# Side-chain substitutions in a minibinder against a STAS domain-containing protein

The chosen site on this STAS domain-containing protein posed a mixed chemical problem. It combined an exposed strand edge, nonpolar helical surfaces and scattered charged and hydroxyl groups. A binder had to cover the nonpolar surface while replacing the water around any polar group it buried.

Target sequence: MSRPPTGHETVVRLRGELDALSAASIEPRLRPLAADRSRDLVLDLTAVTFCDSSGVALFERLNEQRMASTTLVLRGLGRQPRRVICLMGLDRVLTCESEIPVGRPAARH

Starting binder, 75 residues: EVVVIIRVREEWEGGREIITYEFRKRKISEEEKERLIERALLYQLRLFRRFGLSEERERELLELLYEFYRRIRRA

Predicted complex (target, then binder):
């Protein structure tokens, strides 16, 4: 089963701390965007200075709405939020596009 | 601290929609701080049950929550 090609994406940029309170505050605004499976959804987290399990659980709930045929992309995750994703067992469920590890090692000489 | 969401909407040609939300803090009473911390702990317990995490994973997640706790108390 195929979906129509998306010609559009929605980029949501978050700034500040993503914790239990801010995650709860933002979820009603993000839920309709995640439910719109005709568009790709990117969460740009580059300016997020703190993210805990509440934030990662929000990402999982939004991702769940989009099913496998629609992409939710997390952009700009730092090391700490990536560790939280791994600890929650979601590293193979959530799509993280921050910096692309180059295929070449940086080891020289 | 109480978070106030400020939505900033930018539209970009070519079908890309860019929406910015900034989480702003304001001062809160010590009682509100304690309620915020308690709510965070209760939410964490629900997450542990939902995801069936091992004790080791729970401990590390709690360490991150304690960092959040320290930040709230400093505010």
């Amino acid at each position: 089963m195929s979906r129509p090609p998306t010609g559009h994406e929605t980029v949501v940029r978050l700034r500040g701390e993503l914790d239990a309170l801010s995650a709860a505050s933002i979820e009603p605004r993000l839920r309709p965007l995640a439910a719109d499976r005709s568009r790709d959804l990117v969460l740009d987290l580059t300016a997020v200075t703190f993210c805990d399990s509440s934030g990662v659980a929000l990402f999982e709930r939004l991702n769940e709405q989009r099913m496998a045929s629609t992409t939710l992309v997390l952009r700009g995750l730092g090391r700490q939020p990536r560790r939280v994703i791994c600890l929650m067992g979601l590293d193979r469920v959530l799509t993280c596009e921050s910096e692309i590890p180059v295929g070449r090692p940086a080891a020289r000489h | 601290e109480v978070v106030v969401i400020i939505r900033v909407r930018e539209e970009w040609e070519g079908g890309r929609e860019i929406i910015t939300y900034e989480f702003r803090k304001r001062k809160i009473s010590e009682e509100e701080k304690e309620r915020l911390i308690e709510r965070a702990l209760l939410y964490q317990l629900r997450l542990f049950r939902r995801f069936g995490l091992s004790e080791e994973r729970e401990r590390e997640l709690l360490e991150l929550l304690y960092e959040f706790y320290r930040r709230i108390r400093r505010a």

All structures and binding effects described here were computed, not measured. Each trial altered the best binder so far, called the parent, and was compared with it.

## Trial 1: V3R, I19V and L61F

Introducing V to R at position 3, I to V at position 19 and L to F at position 61 lowered predicted affinity. In the parent, V3 lay against target L21 and S22, I19 paired its backbone with target V11 and R13, and L61 covered target L87 and M88. The variant could not be placed reliably, so its contacts offered no explanation. The starting design remained the parent.

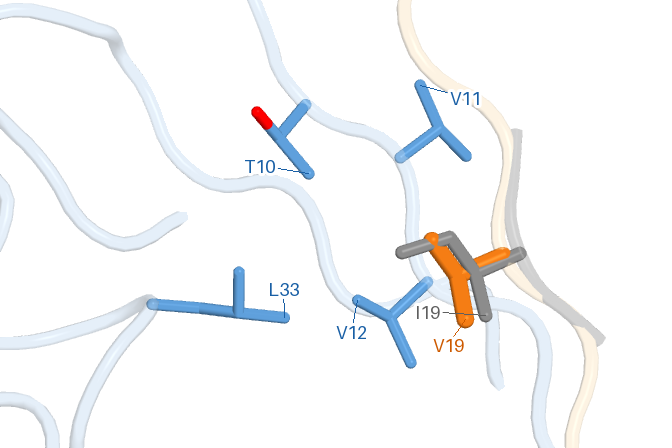
I to V at binder position 19 near target T10, V11, V12 and L33, with the old side chain gray, the new one orange and target residues blue. In every panel, a dashed line is a polar contact in that particular model; the description keeps to bonds found in a majority of the models.

## Trial 2: Y21K and R57M

With Y to K at position 21 and R to M at position 57, predicted affinity was far lower. Binder Y21 had rested on target V12, L14, I26 and R29, whereas R57 only grazed target C86 and L87. No dependable bound structure emerged. Replacing a ring with a positive charge among nonpolar groups and an arginine was the likelier cause, though untested alone. Neither substitution was kept.

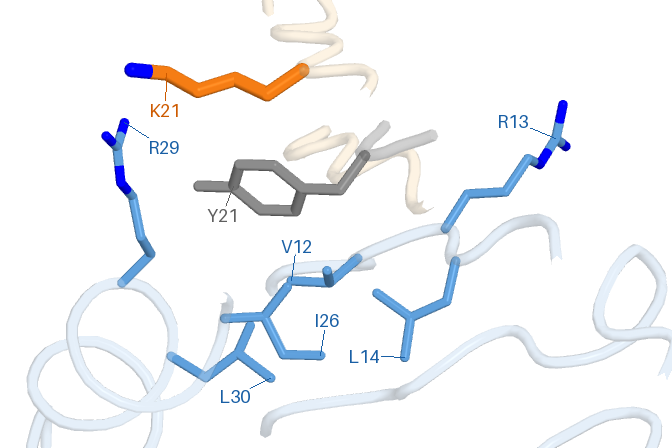
Y to K at binder position 21, with target V12, L14, I26 and R29.

## Trial 3: L47A, L53M and E60K

Versus the parent, L to A at position 47, L to M at position 53 and E to K at position 60 gave about the same predicted binding. Binder A47 gave up contact with target S53 and A57, while M53 still covered target M88. Binder K60 lost the salt bridge to target R83 but stayed against target L87. The lost contacts appeared dispensable here, unless the substitutions offset one another. The parent was retained.

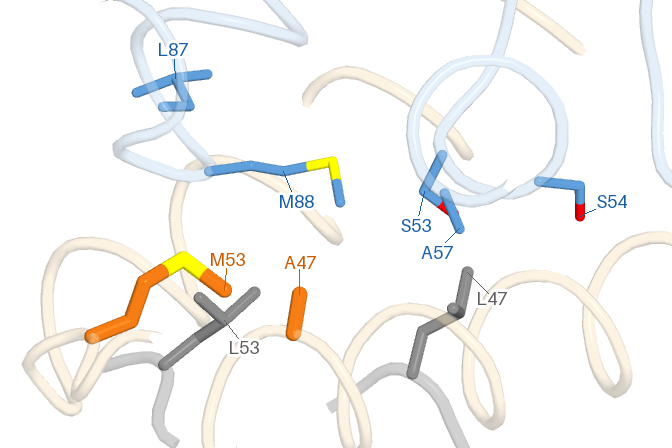
L to M at binder position 53 and L to A at position 47, with target S53, A57 and M88.

## Trial 4: F51Y and F68R

The prediction was that F to Y at position 51 and F to R at position 68 greatly strengthened binding. In the first helix, binder Y51 kept the ring's contact with target M88 and L90 and added a hydrogen bond to target E60. In the second, F68 had lain against target D19 and F50. Its replacement, R68, still touched F50 and formed salt bridges with target E17 and D19, plausibly suiting this acidic patch better than an uncharged ring. Both substitutions entered the new parent.

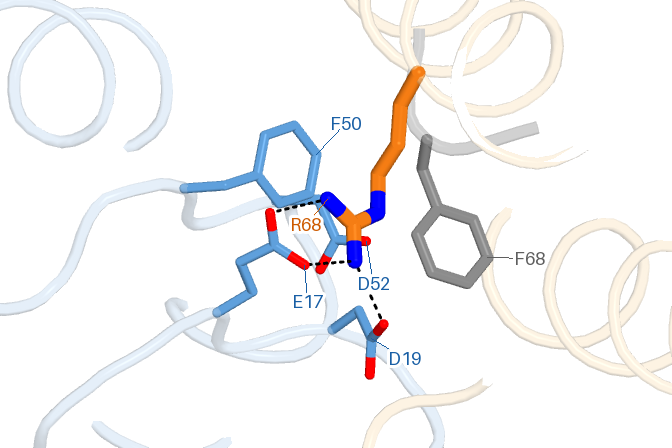
F to R at binder position 68, with target E17, D19, F50 and D52.

## Trial 5: L36I and L65F

Introducing L to I at position 36 and L to F at position 65 reduced computed affinity. Binder I36 still met target L21, but F65 lost the leucine's contact with target D52. Binder Q44 also lost its hydrogen bond to D52, suggesting that the larger ring disturbed this polar region. The pair was discarded.

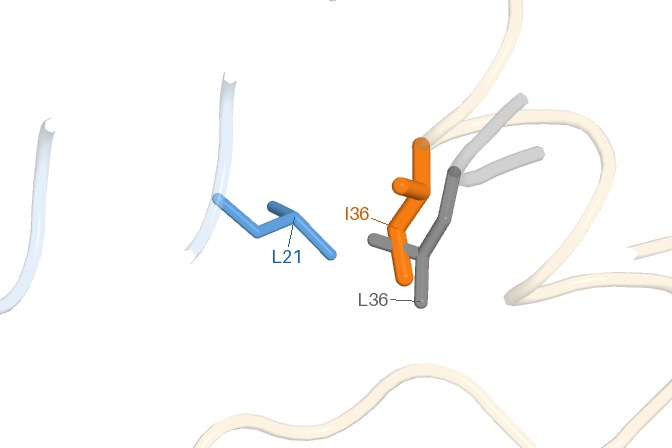
L to I at binder position 36, beside target L21.

## Trial 6: E11Q, F48L and L61Y

Once E to Q at position 11, F to L at position 48 and L to Y at position 61 were present, predicted affinity fell sharply. Binder position 11 had no stable target contact in either form, and L48 lost a marginal one with target S53. Binder Y61 kept the leucine's contacts with target V84 and L87 and added hydrogen bonding to target S53. Despite that gain, binder L53 left target M88, and binder I5 left target S25 and I26. Crowding by the ring or poorer packing within the binder were possible causes. The parent stood.

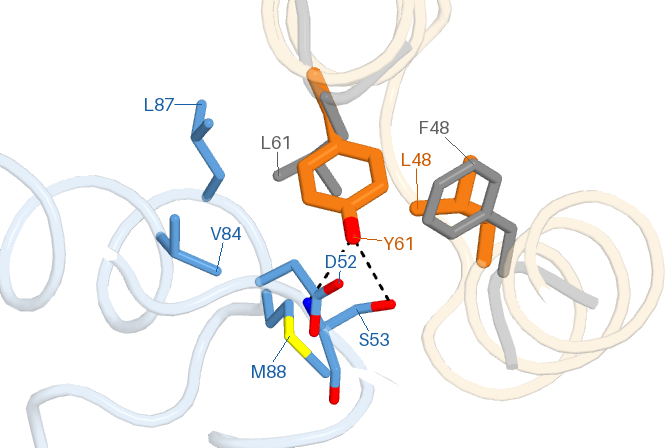
L to Y at binder position 61 and F to L at position 48, with target S53, V84 and L87.

## Trial 7: Q44N, F48A and E60L

Against the parent, Q to N at position 44, F to A at position 48 and E to L at position 60 were predicted to bind far worse. Binder Q44 had hydrogen-bonded to target D52, S53 and S54, and the shorter N44 no longer reached S54. Binder A48 made no lasting contact, and L60 lost the salt bridge to target R83. That bridge had seemed dispensable in trial 3, which pointed tentatively to positions 44 and 48. None was carried forward.

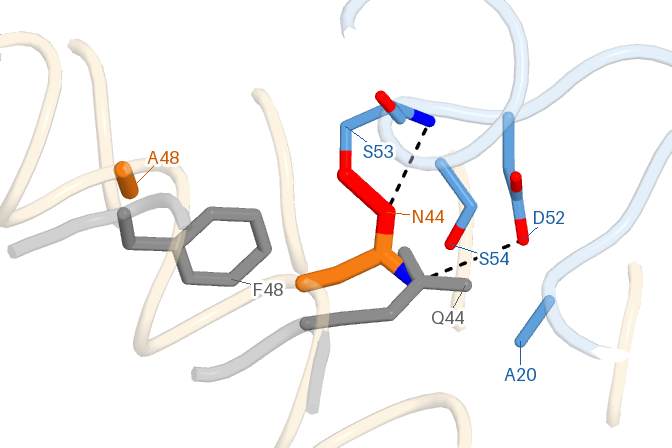
Q to N at binder position 44 and F to A at position 48, with target D52, S53 and S54.

## Trial 8: I19F and F23I

The calculation indicated that I to F at position 19 and F to I at position 23 weakened binding. Both positions, on the binder's second strand, kept their backbone hydrogen bonds, and F19 added contact with target T10. Binder I23 still touched target L18 and S22 but lost the ring's reach to target L14, G16 and I26. Poorer filling of this largely nonpolar surface was a reasonable explanation, and the parent was kept.

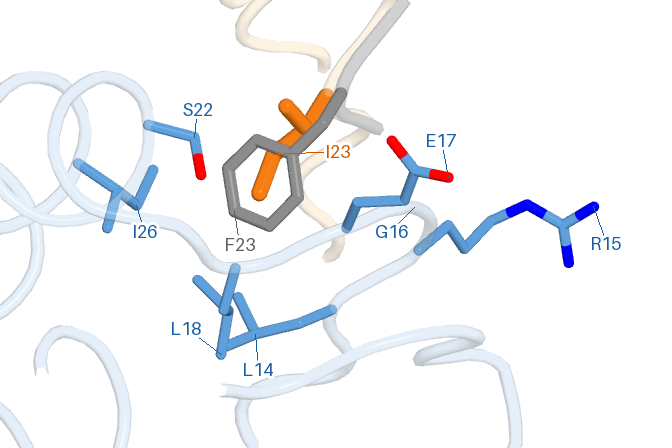
F to I at binder position 23, with target L14, G16, L18, S22 and I26.

## Trial 9: Y51F and R57Q

Introducing Y to F at position 51 and R to Q at position 57 left predicted affinity about level. Binder F51 lost the hydrogen bond to target E60 but still covered target M88 and L90, while binder R50 gained a salt bridge to that glutamate. Binder Q57, like the arginine, hydrogen-bonded to the backbone of target L87. The tyrosine hydroxyl thus seemed optional, suggesting that R68 supplied most of the gain in trial 4. The parent was unchanged.

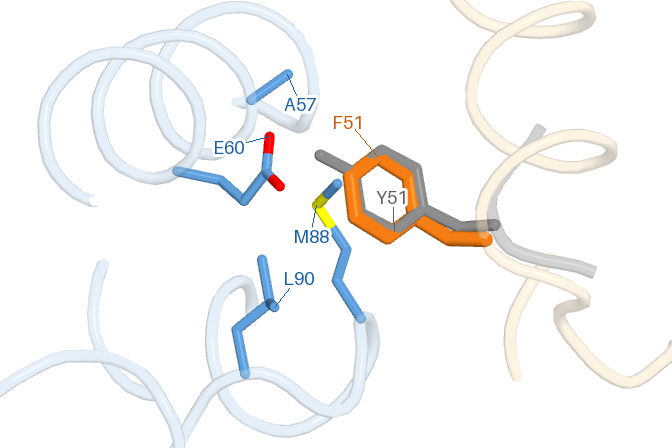
Y to F at binder position 51, with target A57, E60, M88 and L90.

## Trial 10: E13R and Y51A

With E to R at position 13 and Y to A at position 51 in the sequence, modelled affinity was lower. Binder position 13 had no persistent target contact before or after. Binder A51 lost target E60 and L90 and only brushed target M88. Read alongside trial 9, this suggested that the ring mattered more than its hydroxyl. Both substitutions were dropped.

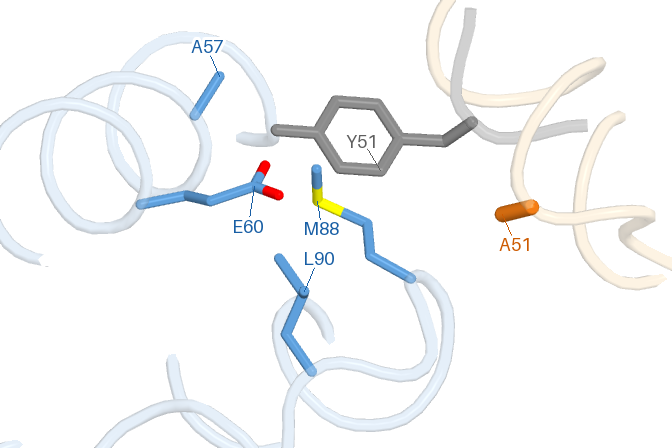
Y to A at binder position 51, with target E60, M88 and L90.

## Trial 11: I5T, L47A and F48L

Relative to the parent, I to T at position 5, L to A at position 47 and F to L at position 48 gave much weaker predicted binding. None of the new residues held a target contact. Binder T5 left target S25 and I26, while binder V4 and I6 took up contacts along that target helix. Alanine at 47 had been tolerated in trial 3, whereas every variant replacing F48 had fared badly. Since F48 scarcely touched the target, it may have supported the binder's own fold. The parent stayed.

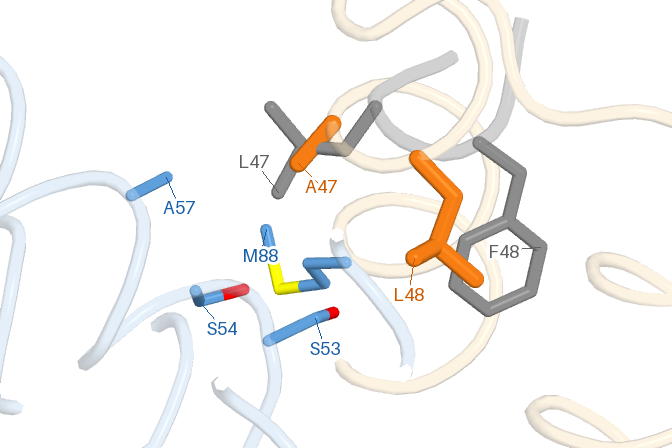
L to A at binder position 47 and F to L at position 48, with target S53, S54 and A57.

## Trial 12: V3A, I5T and Q44I

The prediction for V to A at position 3, I to T at position 5 and Q to I at position 44 was a large loss of binding. Binder A3 lost target S22, and T5 again lost target S25 and I26. Binder I44, lacking a polar side chain, gave up the hydrogen bonds to target D52, S53 and S54. Leaving those groups without this partner was probably costly, although the effects could not be separated. The variant was set aside.

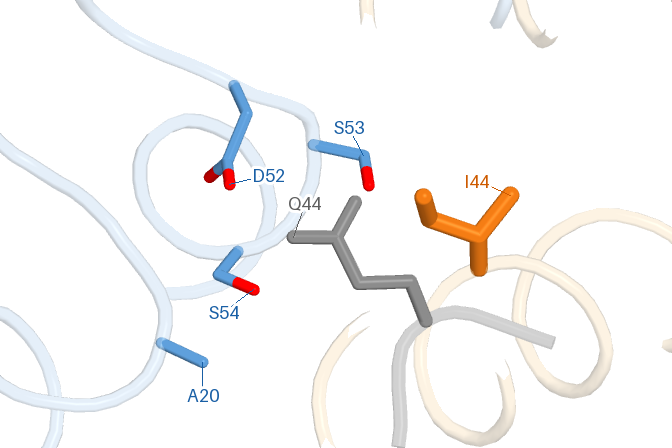
Q to I at binder position 44, with target D52, S53 and S54.

## Trial 13: I5T, W12R and Q44F

Introducing I to T at position 5, W to R at position 12 and Q to F at position 44 greatly lowered predicted affinity. Binder W12 had only skimmed target R39, and the other substitutions again removed a nonpolar side chain at 5 and the amide at 44. The variant's placement was too uncertain to assign a cause, and it was not adopted.

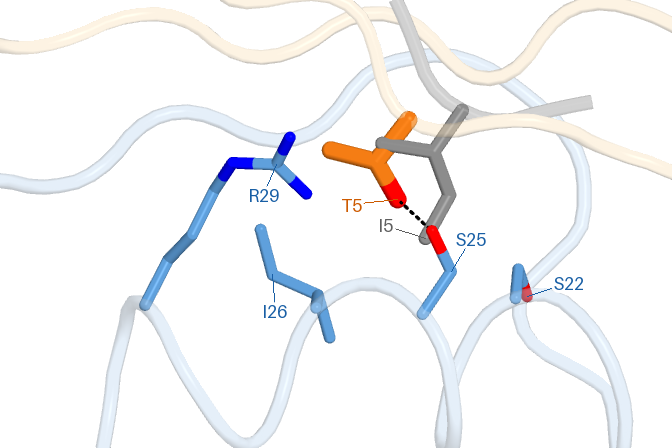
I to T at binder position 5, with target S22, S25, I26 and R29.

## Trial 14: R16I, E17P and L64M

Once R to I at position 16, E to P at position 17 and L to M at position 64 were in place, predicted affinity was higher. At the start of the binder's second strand, I16 and P17 gave up salt bridges to target E9 and R39, respectively, and backbone pairing at 17 was lost. Removing R16 also removed a possible repulsion with binder R75. The flexible M64 lay against target R83 and V84, where leucine had met target F50 and Q80.

Binder V4 and I6 gained contacts with the target helix as I5 withdrew. A similar shift had occurred in trials 11 and 12, so it explained neither their losses nor this gain by itself. No single substitution could be credited, and all three entered the new parent.

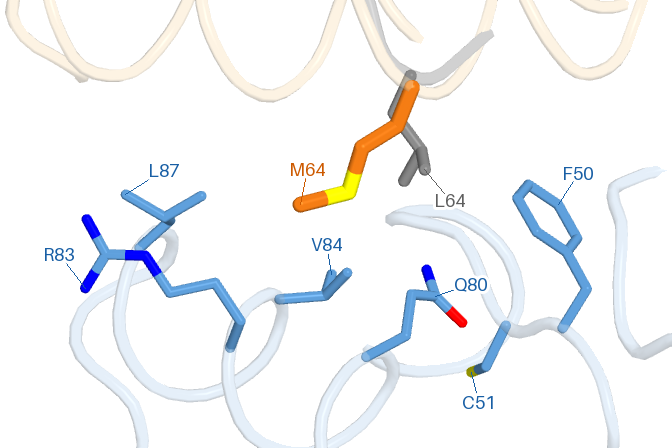
L to M at binder position 64, with target F50, Q80, R83 and V84.

## Trial 15: R46Y and L53V

Versus the parent, R to Y at position 46 and L to V at position 53 were predicted to bind about equally well. Binder position 46 stayed clear of the target, and V53 preserved the contact with target M88. Together with trial 3, this suggested that this loop position accepted nonpolar side chains of varied size. The parent was retained.

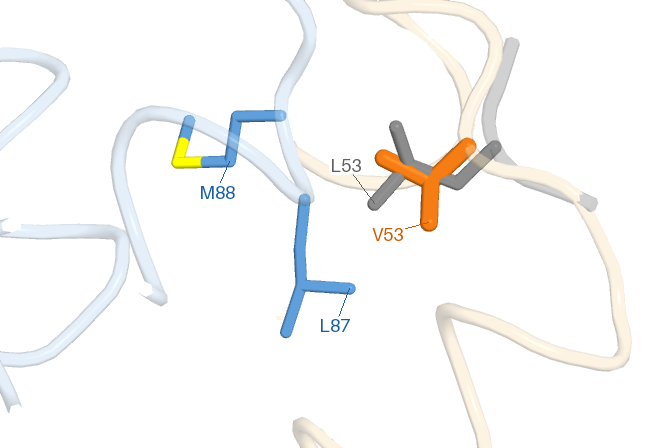
L to V at binder position 53, with target L87 and M88.

## Trial 16: Q44F and R57N

The calculation indicated that Q to F at position 44 and R to N at position 57 severely weakened binding. Binder F44 lost the hydrogen bonds to target D52, S53 and S54. The short N57 still touched target L87 but no longer bonded to its backbone, and binder R68 lost its salt bridge to target D19. Every replacement of Q44 had accompanied a large predicted loss, implicating both its length and its amide, although it was never changed alone. Neither substitution was kept.

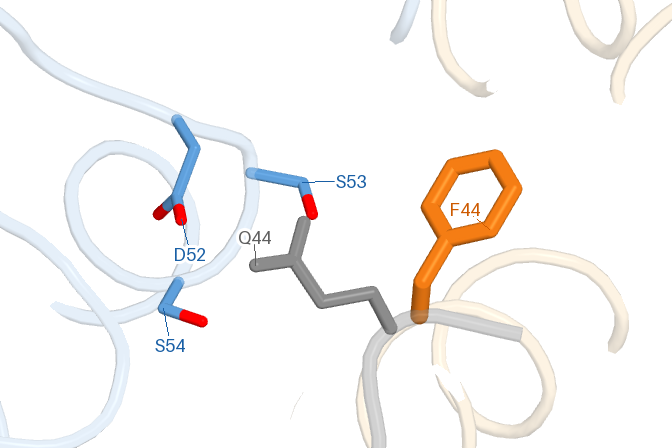
Q to F at binder position 44, with target D52, S53 and S54.

## The final design and what the target favored

The best design came from trial 14. It carried I16, P17, Y51, M64 and R68, had a confidently modelled interface, and was predicted to bind far better than the starting design.

Final binder: EVVVIIRVREEWEGGIPIITYEFRKRKISEEEKERLIERALLYQLRLFRRYGLSEERERELLEMLYERYRRIRRA

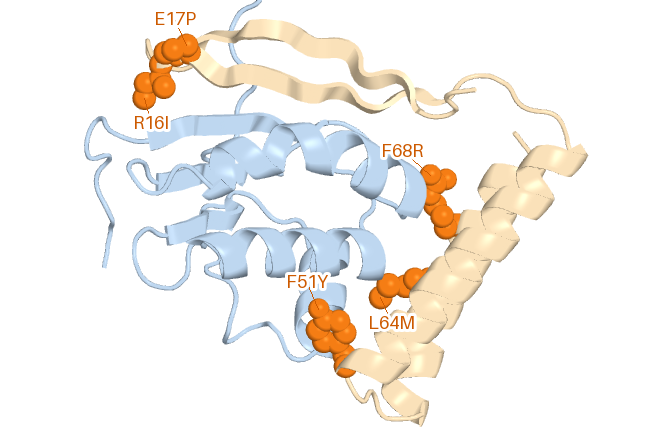
The final complex, with the target pale blue, the binder pale orange and side chains that differ from the start as orange spheres.

The predictions favored a binder strand whose backbone at positions 19, 21 and 23 paired with target V11, R13 and R15, with aromatic rings at 21 and 23 covering target L14 and I26. On the binder's helices, they favored glutamine at 44 for target D52, S53 and S54, arginine at 68 for target E17 and D19, and a ring at 51 over target M88 and L90. Aliphatic side chains at binder positions 53, 61, 64 and 65 completed the surface. Position 46 appeared permissive, as did glutamine at 57.

The substitutions to avoid, all inferred from combined changes, were lysine at binder position 21, loss of the rings at 23, 48 or 51, new rings at 61 or 65, threonine at 5, and a shorter or nonpolar side chain at 44.